Scientist: The target is a Fur family transcriptional regulator from a Flammeovirgaceae bacterium.

Target sequence: MSSANKVTKANIKKLLRTRNLKATELRLVLLKIISSFNKAVSYQEIQNSLIKFDRVTLYRTLNTFVERGILHKIILEDHQNFYALCSMECTVDKHQCQHIHFQCNQCKEVLCLESREPIELDISNHFVDDIEITASGLCQDCHN

Starting minibinder: PPSFRREAKMILISLLVLVEEGKLTEEEARKKLKEVYEKLPEKYRDKFKKYFKEGFDLEEILESFQN

Predicted complex (target, then binder):
């Protein structure tokens, strides 16, 4: 069993129920696809992989997953949309999830990384709701 | 190209879920996957050829895309 061993059909159904969502075919397909990769998955890749679902239904379903905290959406400067699973553990600290979105300059893959320690910003007189960090460079596979 | 390999894996996962949910027969899934196989670059096509000739197992093919 891979490191994503909690991603079974039963686990997906439980996640959907916890978020008050019925386990429709499309929802099961999408979450199984996205959970099968350790990297963010682009909208175009998802759209091209669907067998029997139209684009409007896909768009609405992804938006629902983002609204319900199942996925987070990553928007790059070129307006490409990527999706990655939210971990319930990201919200355990009662702070906004801090994600480092790393794009490799060579292979162009997008990784959603977590800092070992929370990144603290001392911004006086402002209430920070969300922090998004973009990084670029060479991923481990392309580094040598 | 690597993006084609990822896309093929995503298609296979979609087919497997639909078969498990009873929304697609195994025969329909095999037909669709054969269409994907025919679009593979020739370098990869020979690697999977025997799977498509012998009433192939969808999960075995998925494991072949783990590369």
């Amino acid at each position: 069993m891979s490191s994503a061993n909690k991603v079974t059909k039963a686990n997906i159904k439980k996640l959907l129920r916890t978020r008050n969502l019925k386990a429709t075919e499309l929802r099961l397909v999408l979450l199984k696809i996205i959970s099968s990769f350790n990297k963010a998955v682009s909208y175009q890749e998802i759209q091209n992989s669907l067998i029997k679902f139209d684009r409007v239904t896909l768009y609405r379903t992804l938006n629902t997953f983002v609204e319900r905290g199942i996925l987070h959406k990553i928007i790059l400067e070129d307006h490409q949309n990527f999706y990655a699973l939210c971990s319930m553990e990201c919200t355990v600290d009662k702070h906004q999830c801090q994600h480092i979105h790393f794009q490799c300059n060579q292979c162009k893959e997008v990784l959603c990384l977590e800092s070992r320690e929370p990144i603290e910003l001392d911004i006086s007189n402002h209430f920070v709701d969300d922090i998004e960090i973009t990084a670029s460079g060479l991923c481990q596979d392309c580094h040598n | 190209p690597p993006s084609f390999r990822r896309e093929a894996k995503m298609i296979l996962i979609s087919l497997l879920v639909l078969v498990e949910e009873g929304k697609l027969t195994e025969e329909e899934a095999r037909k669709k996957l054969k269409e994907v196989y025919e679009k593979l670059p020739e370098k990869y096509r020979d690697k999977f050829k025997k799977y498509f000739k012998e009433g192939f197992d969808l999960e075995e093919i998925l494991e072949s895309f783990q590369n």

All structures and binding effects here are predictions; none of these binders has been made or tested.

What does S3N+S14Q do to the binder?

Colleague: Loop residue S3 has no steady target contact, and S14, on the first helix, only grazes the target's V29, I33, S49 and I51. The mutant is computed to be favorable and becomes the baseline. N3 just brushes target E109, while Q14 packs against target V29, L50 and I51 and hydrogen-bonds to the backbone of S49 and I51. Glutamine's longer reach probably explains the gain, though the changes come together.

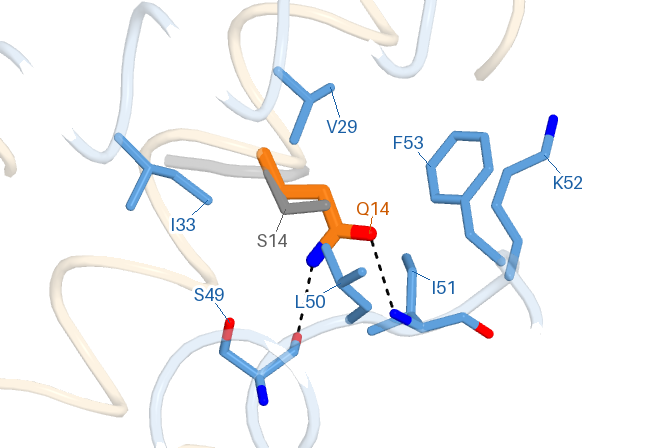
S14Q beside target V29 and S49 to F53, with the old side chain gray, the new one orange and target residues blue. In every panel, a dashed line is a polar contact in that particular model; the discussion ignores those that don't recur across predictions.

Scientist: What about E7D+E21N, both on the first helix?

Colleague: E7 lightly touches target N48 and S49; E21 forms salt bridges with target K9 and K13 and rests against L28. This pair is expected to reduce affinity sharply. No reliable binding arrangement emerges, so contacts cannot explain it, although both replacements are less suited to a helix than glutamate.

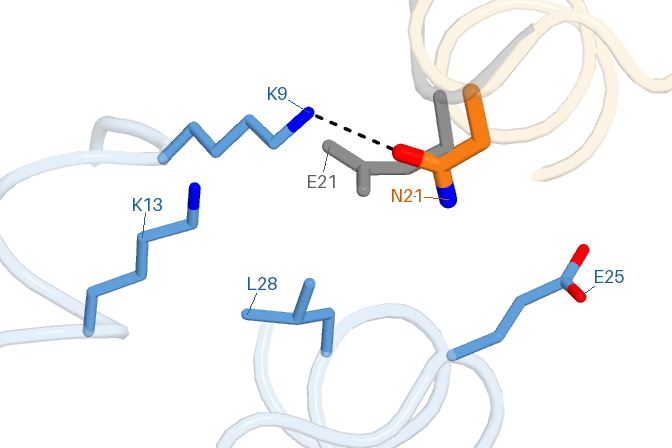
E21N with target K9, K13, E25 and L28.

Scientist: And E7Y alone?

Colleague: E7 makes only glancing contact with target N48 and S49. Predicted affinity stays about level, so the baseline stands. The tyrosine ring lies against both residues, but covering this polar patch apparently adds little.

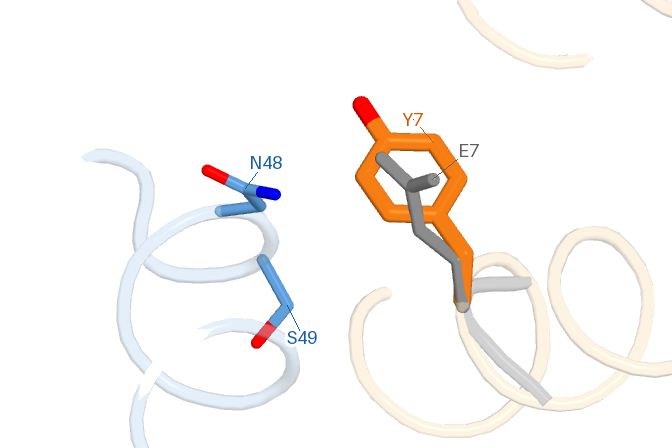
E7Y with target N48 and S49.

Scientist: How does M10I+I13T+Q14A fare?

Colleague: M10 nestles among target I33, F37, V41, E45 and S49, I13 meets target K32 and I33, and Q14 bonds to the target backbone. The combination is computed to be strongly unfavorable. I10 trades V41 for L50, T13 keeps the same neighbors, and A14 loses the hydrogen bonds and most packing. Shortening position 14 plausibly contributes, but its share is unclear.

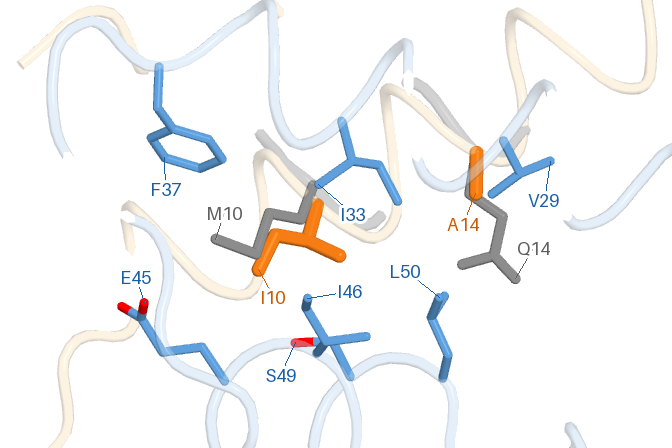
M10I and Q14A with target V29, I33, F37, S49 and L50.

Scientist: What happens with M10F+Q14K+E21Y?

Colleague: These replace the methionine by target F37, the backbone-bonding glutamine and the glutamate facing two target lysines. A large reduction in affinity is expected. The binder docks differently, with F10 near target L15 and R19, K14 paired with target E89, and Y21 near target I12 and K32. The bulkier set may not fit the original site.

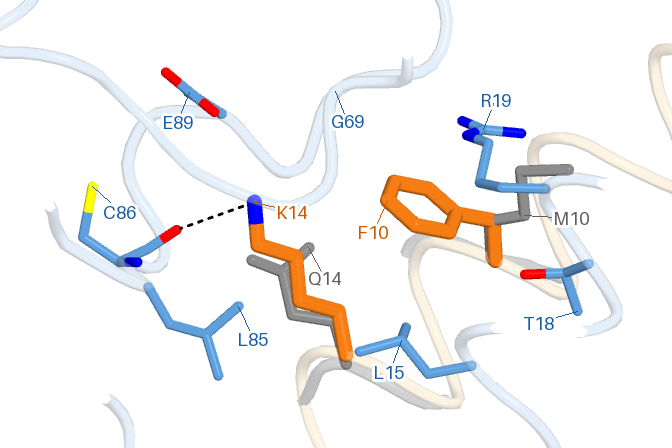
Q14K and M10F near target L15, R19 and E89, with the baseline binder overlaid on the mutant's pose.

Scientist: And R6A+E20L?

Colleague: R6 leans on target F37 and forms salt bridges with E45 and E109, while E20 scarcely reaches target K9. The mutant is computed to be highly unfavorable, and its placement is uncertain. Alanine cannot supply arginine's reach or charge, a plausible cause, though E20L may contribute.

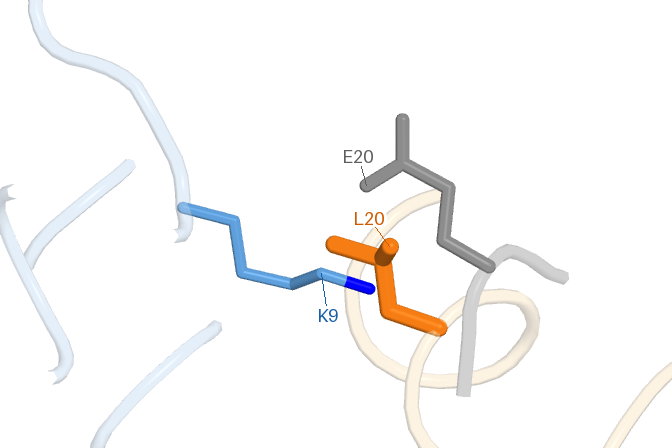
E20L near target K9, with the mutant overlaid on the baseline's pose.

Scientist: What does A8V do?

Colleague: A8 sits in the first helix without steady target contact. Valine is expected to enhance affinity and joins the baseline. It makes no steady contact either, and binder E21 loses its bridge to target K13, so the contacts leave this gain unexplained.

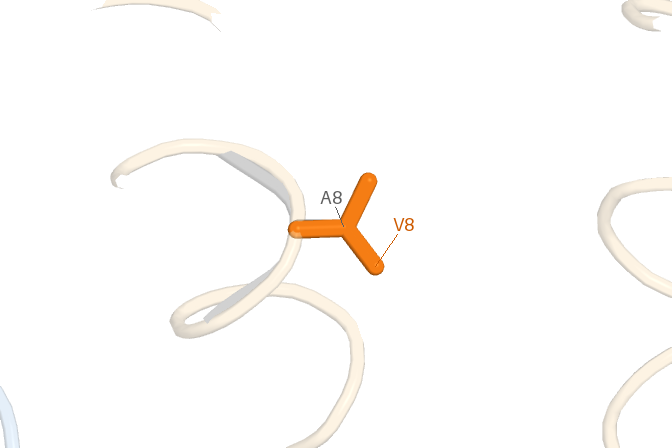
A8V, with no target residue close enough to be drawn.

Scientist: How about I11V+L16I?

Colleague: I11 rests on target S49, and L16 has no lasting target contact. The pair is computed to be roughly neutral and is not kept. V11 still reaches S49 and I16 remains off the interface, suggesting that a smaller side chain suffices at 11.

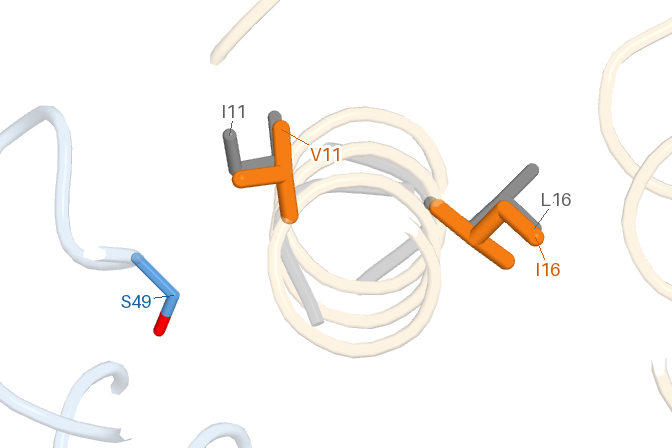
I11V and L16I with target S49.

Scientist: What about Q14I by itself?

Colleague: Q14 packs against target V29, L50 and I51 and bonds to the backbone of S49 and I51. Isoleucine is expected to reduce affinity greatly. It contacts target V29, I33, S49 and L50, but has no amide for hydrogen bonding. Nonpolar packing apparently cannot replace those bonds.

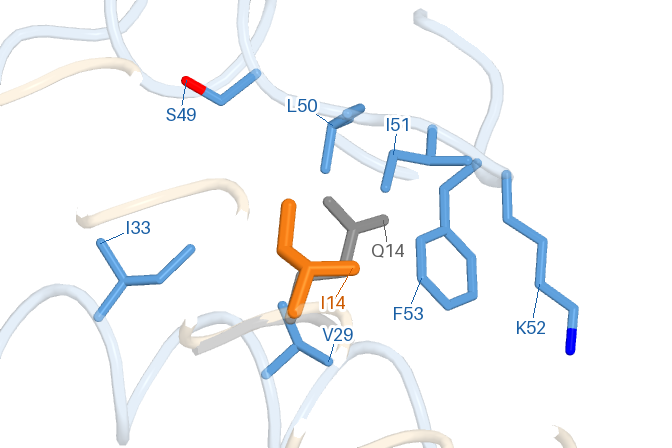
Q14I with target V29, I33 and S49 to F53.

Scientist: And I11F+L15V+L18P?

Colleague: These first-helix residues touch target S49, I51 and E25, respectively. The result is computed to be very unfavorable, with no dependable model of the complex. Proline lacks the backbone NH that a helix needs and may distort this one, though the other changes could also matter.

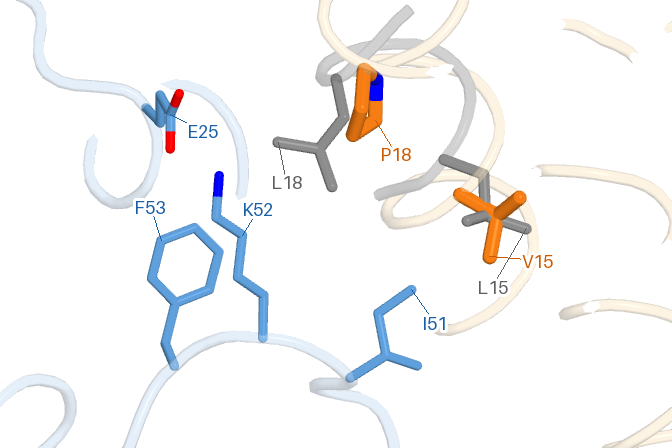
L18P and L15V near target E25, I51, K52 and F53, with the mutant overlaid on the baseline's pose.

Scientist: What comes of R6L+M10L+K23Y?

Colleague: R6 touches target F37 and pairs with E45, M10 occupies the patch around target I33 and V41, and loop residue K23 pairs with target E25. Affinity is expected to fall. L6 and Y23 keep packing but form no salt bridges, and L10 misses I33 and V41. Either kind of loss could be responsible.

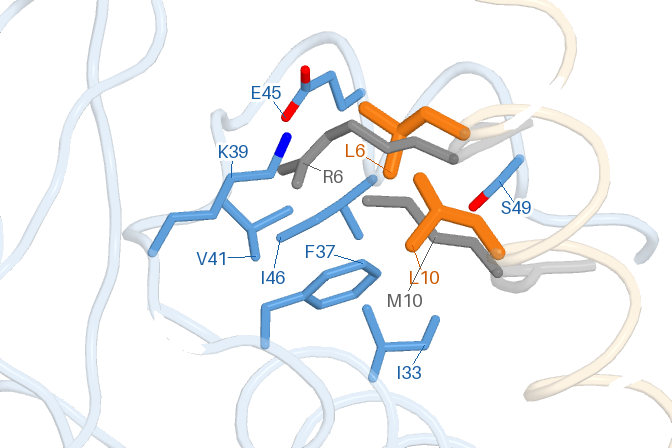
M10L and R6L with target I33, F37, V41, E45 and S49.

Scientist: How does I11V+K32D+E63K compare?

Colleague: I11 touches target S49, the binder's K32 on the second helix touches target I51, and E63 on the fourth has no steady contact. This mutant is computed to be favorable and becomes the baseline. V11 retains S49, K63 stays off the interface, and D32 keeps I51 while forming a salt bridge with target K52. Binder Q14 adds a bond to that lysine's backbone and E7 one to target N48, although Q14 and L15 lose packing against I51. The charge reversal at 32 is a likely contributor, but is not isolated.

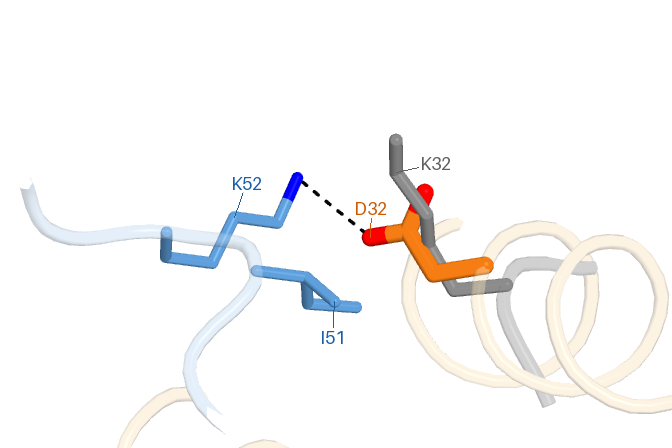
K32D with target I51 and K52.

Scientist: What about E21I?

Colleague: In this baseline, E21 pairs with target K9 and K13 and touches L28. Little change in affinity is expected, and the baseline stays. I21 gives up both salt bridges and packs against target E25 and L28. The bridges may be worth little, or the packing may compensate.

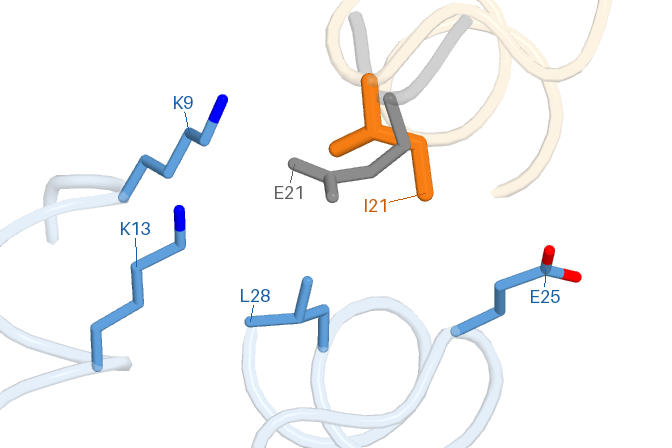
E21I with target K9, K13, E25 and L28.

Scientist: And N3K+Q14M?

Colleague: N3 grazes target E45. Q14 now packs against target V29, L50, K52 and F53 and bonds to the backbone of S49, I51 and K52. The pair is computed to be unfavorable. K3 finds no steady partner, and M14 preserves the packing without the hydrogen bonds. As with isoleucine, the missing amide is the likely cost.

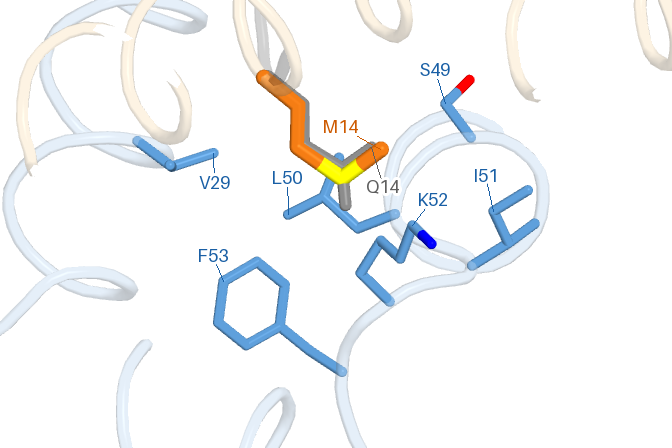
Q14M with target V29 and S49 to F53.

Scientist: What does K9F+M10H+E20Q do?

Colleague: The binder's K9 and M10 both touch target F37, with M10 also reaching I33, V41, E45 and S49; E20 only skims the target's K9. These changes are expected to reduce affinity substantially. F9 shifts to target S36, H10 loses V41 and E45, and Q20 still makes little contact. Binder R6 also sits near the like-charged target K39. Rigid, polar histidine may suit this largely nonpolar patch less than flexible methionine.

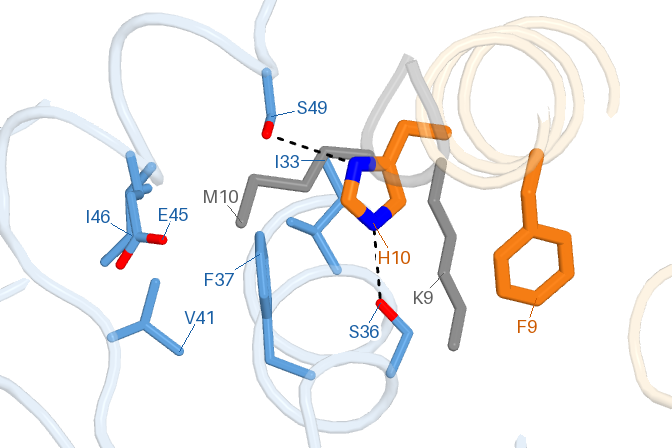
M10H and K9F with target I33, S36, F37, V41 and E45.

Scientist: How about R6P+L15M+E21T?

Colleague: R6 bridges to target E45 and E109, L15 brushes target I51 and K52, and E21 pairs with target K9 and K13. The mutant is computed to be markedly unfavorable. P6 touches only target F37, M15 packs against I51, and T21 against E25. Binder M10 also loses target V41, and K23 its bridge to target E25. Since E21I tolerates losing its bridges, replacing arginine with helix-disrupting proline is the stronger suspect.

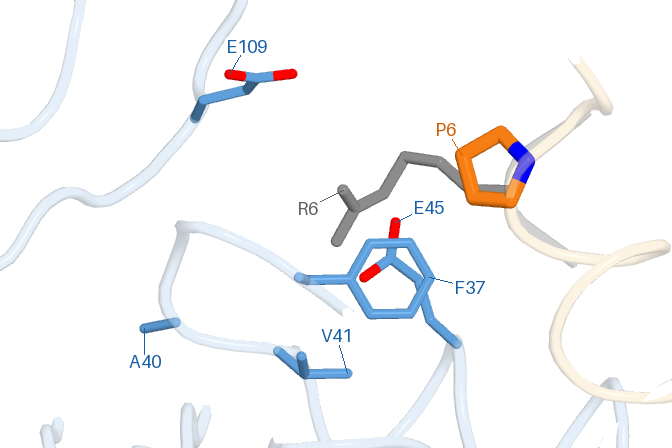
R6P with target F37, A40, V41, E45 and E109.

Scientist: Which design is best overall?

Colleague: The one carrying S3N+A8V+I11V+S14Q+K32D+E63K, which is expected to enhance affinity greatly over the start and has a confidently modelled interface.

Final sequence: PPNFRREVKMVLIQLLVLVEEGKLTEEEARKDLKEVYEKLPEKYRDKFKKYFKEGFDLEEILKSFQN

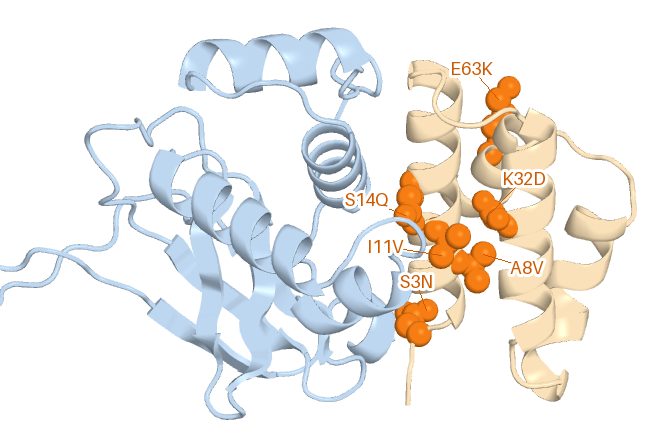
The final complex, with the target pale blue, the binder pale orange and side chains that differ from the start as orange spheres.

Scientist: So what does this target want from a binder?

Colleague: The predictions favor an intact first helix with glutamine at 14, bonding to the target backbone at S49, I51 and K52. They also favor flexible methionine at 10 against target I33, F37 and V41, arginine at 6 facing target E45 and E109, and aspartate at 32 beside target K52, though these three are only changed alongside others. Nonpolar I13, V17 and L18 complete the binding face, and valine at 8 helps for unclear reasons. Positions 7, 11 and 21 allow some variation. The predictions argue against removing the amide at 14 and, less certainly, against rings or branched side chains at 10, losing the charge at 6, or placing proline in this helix.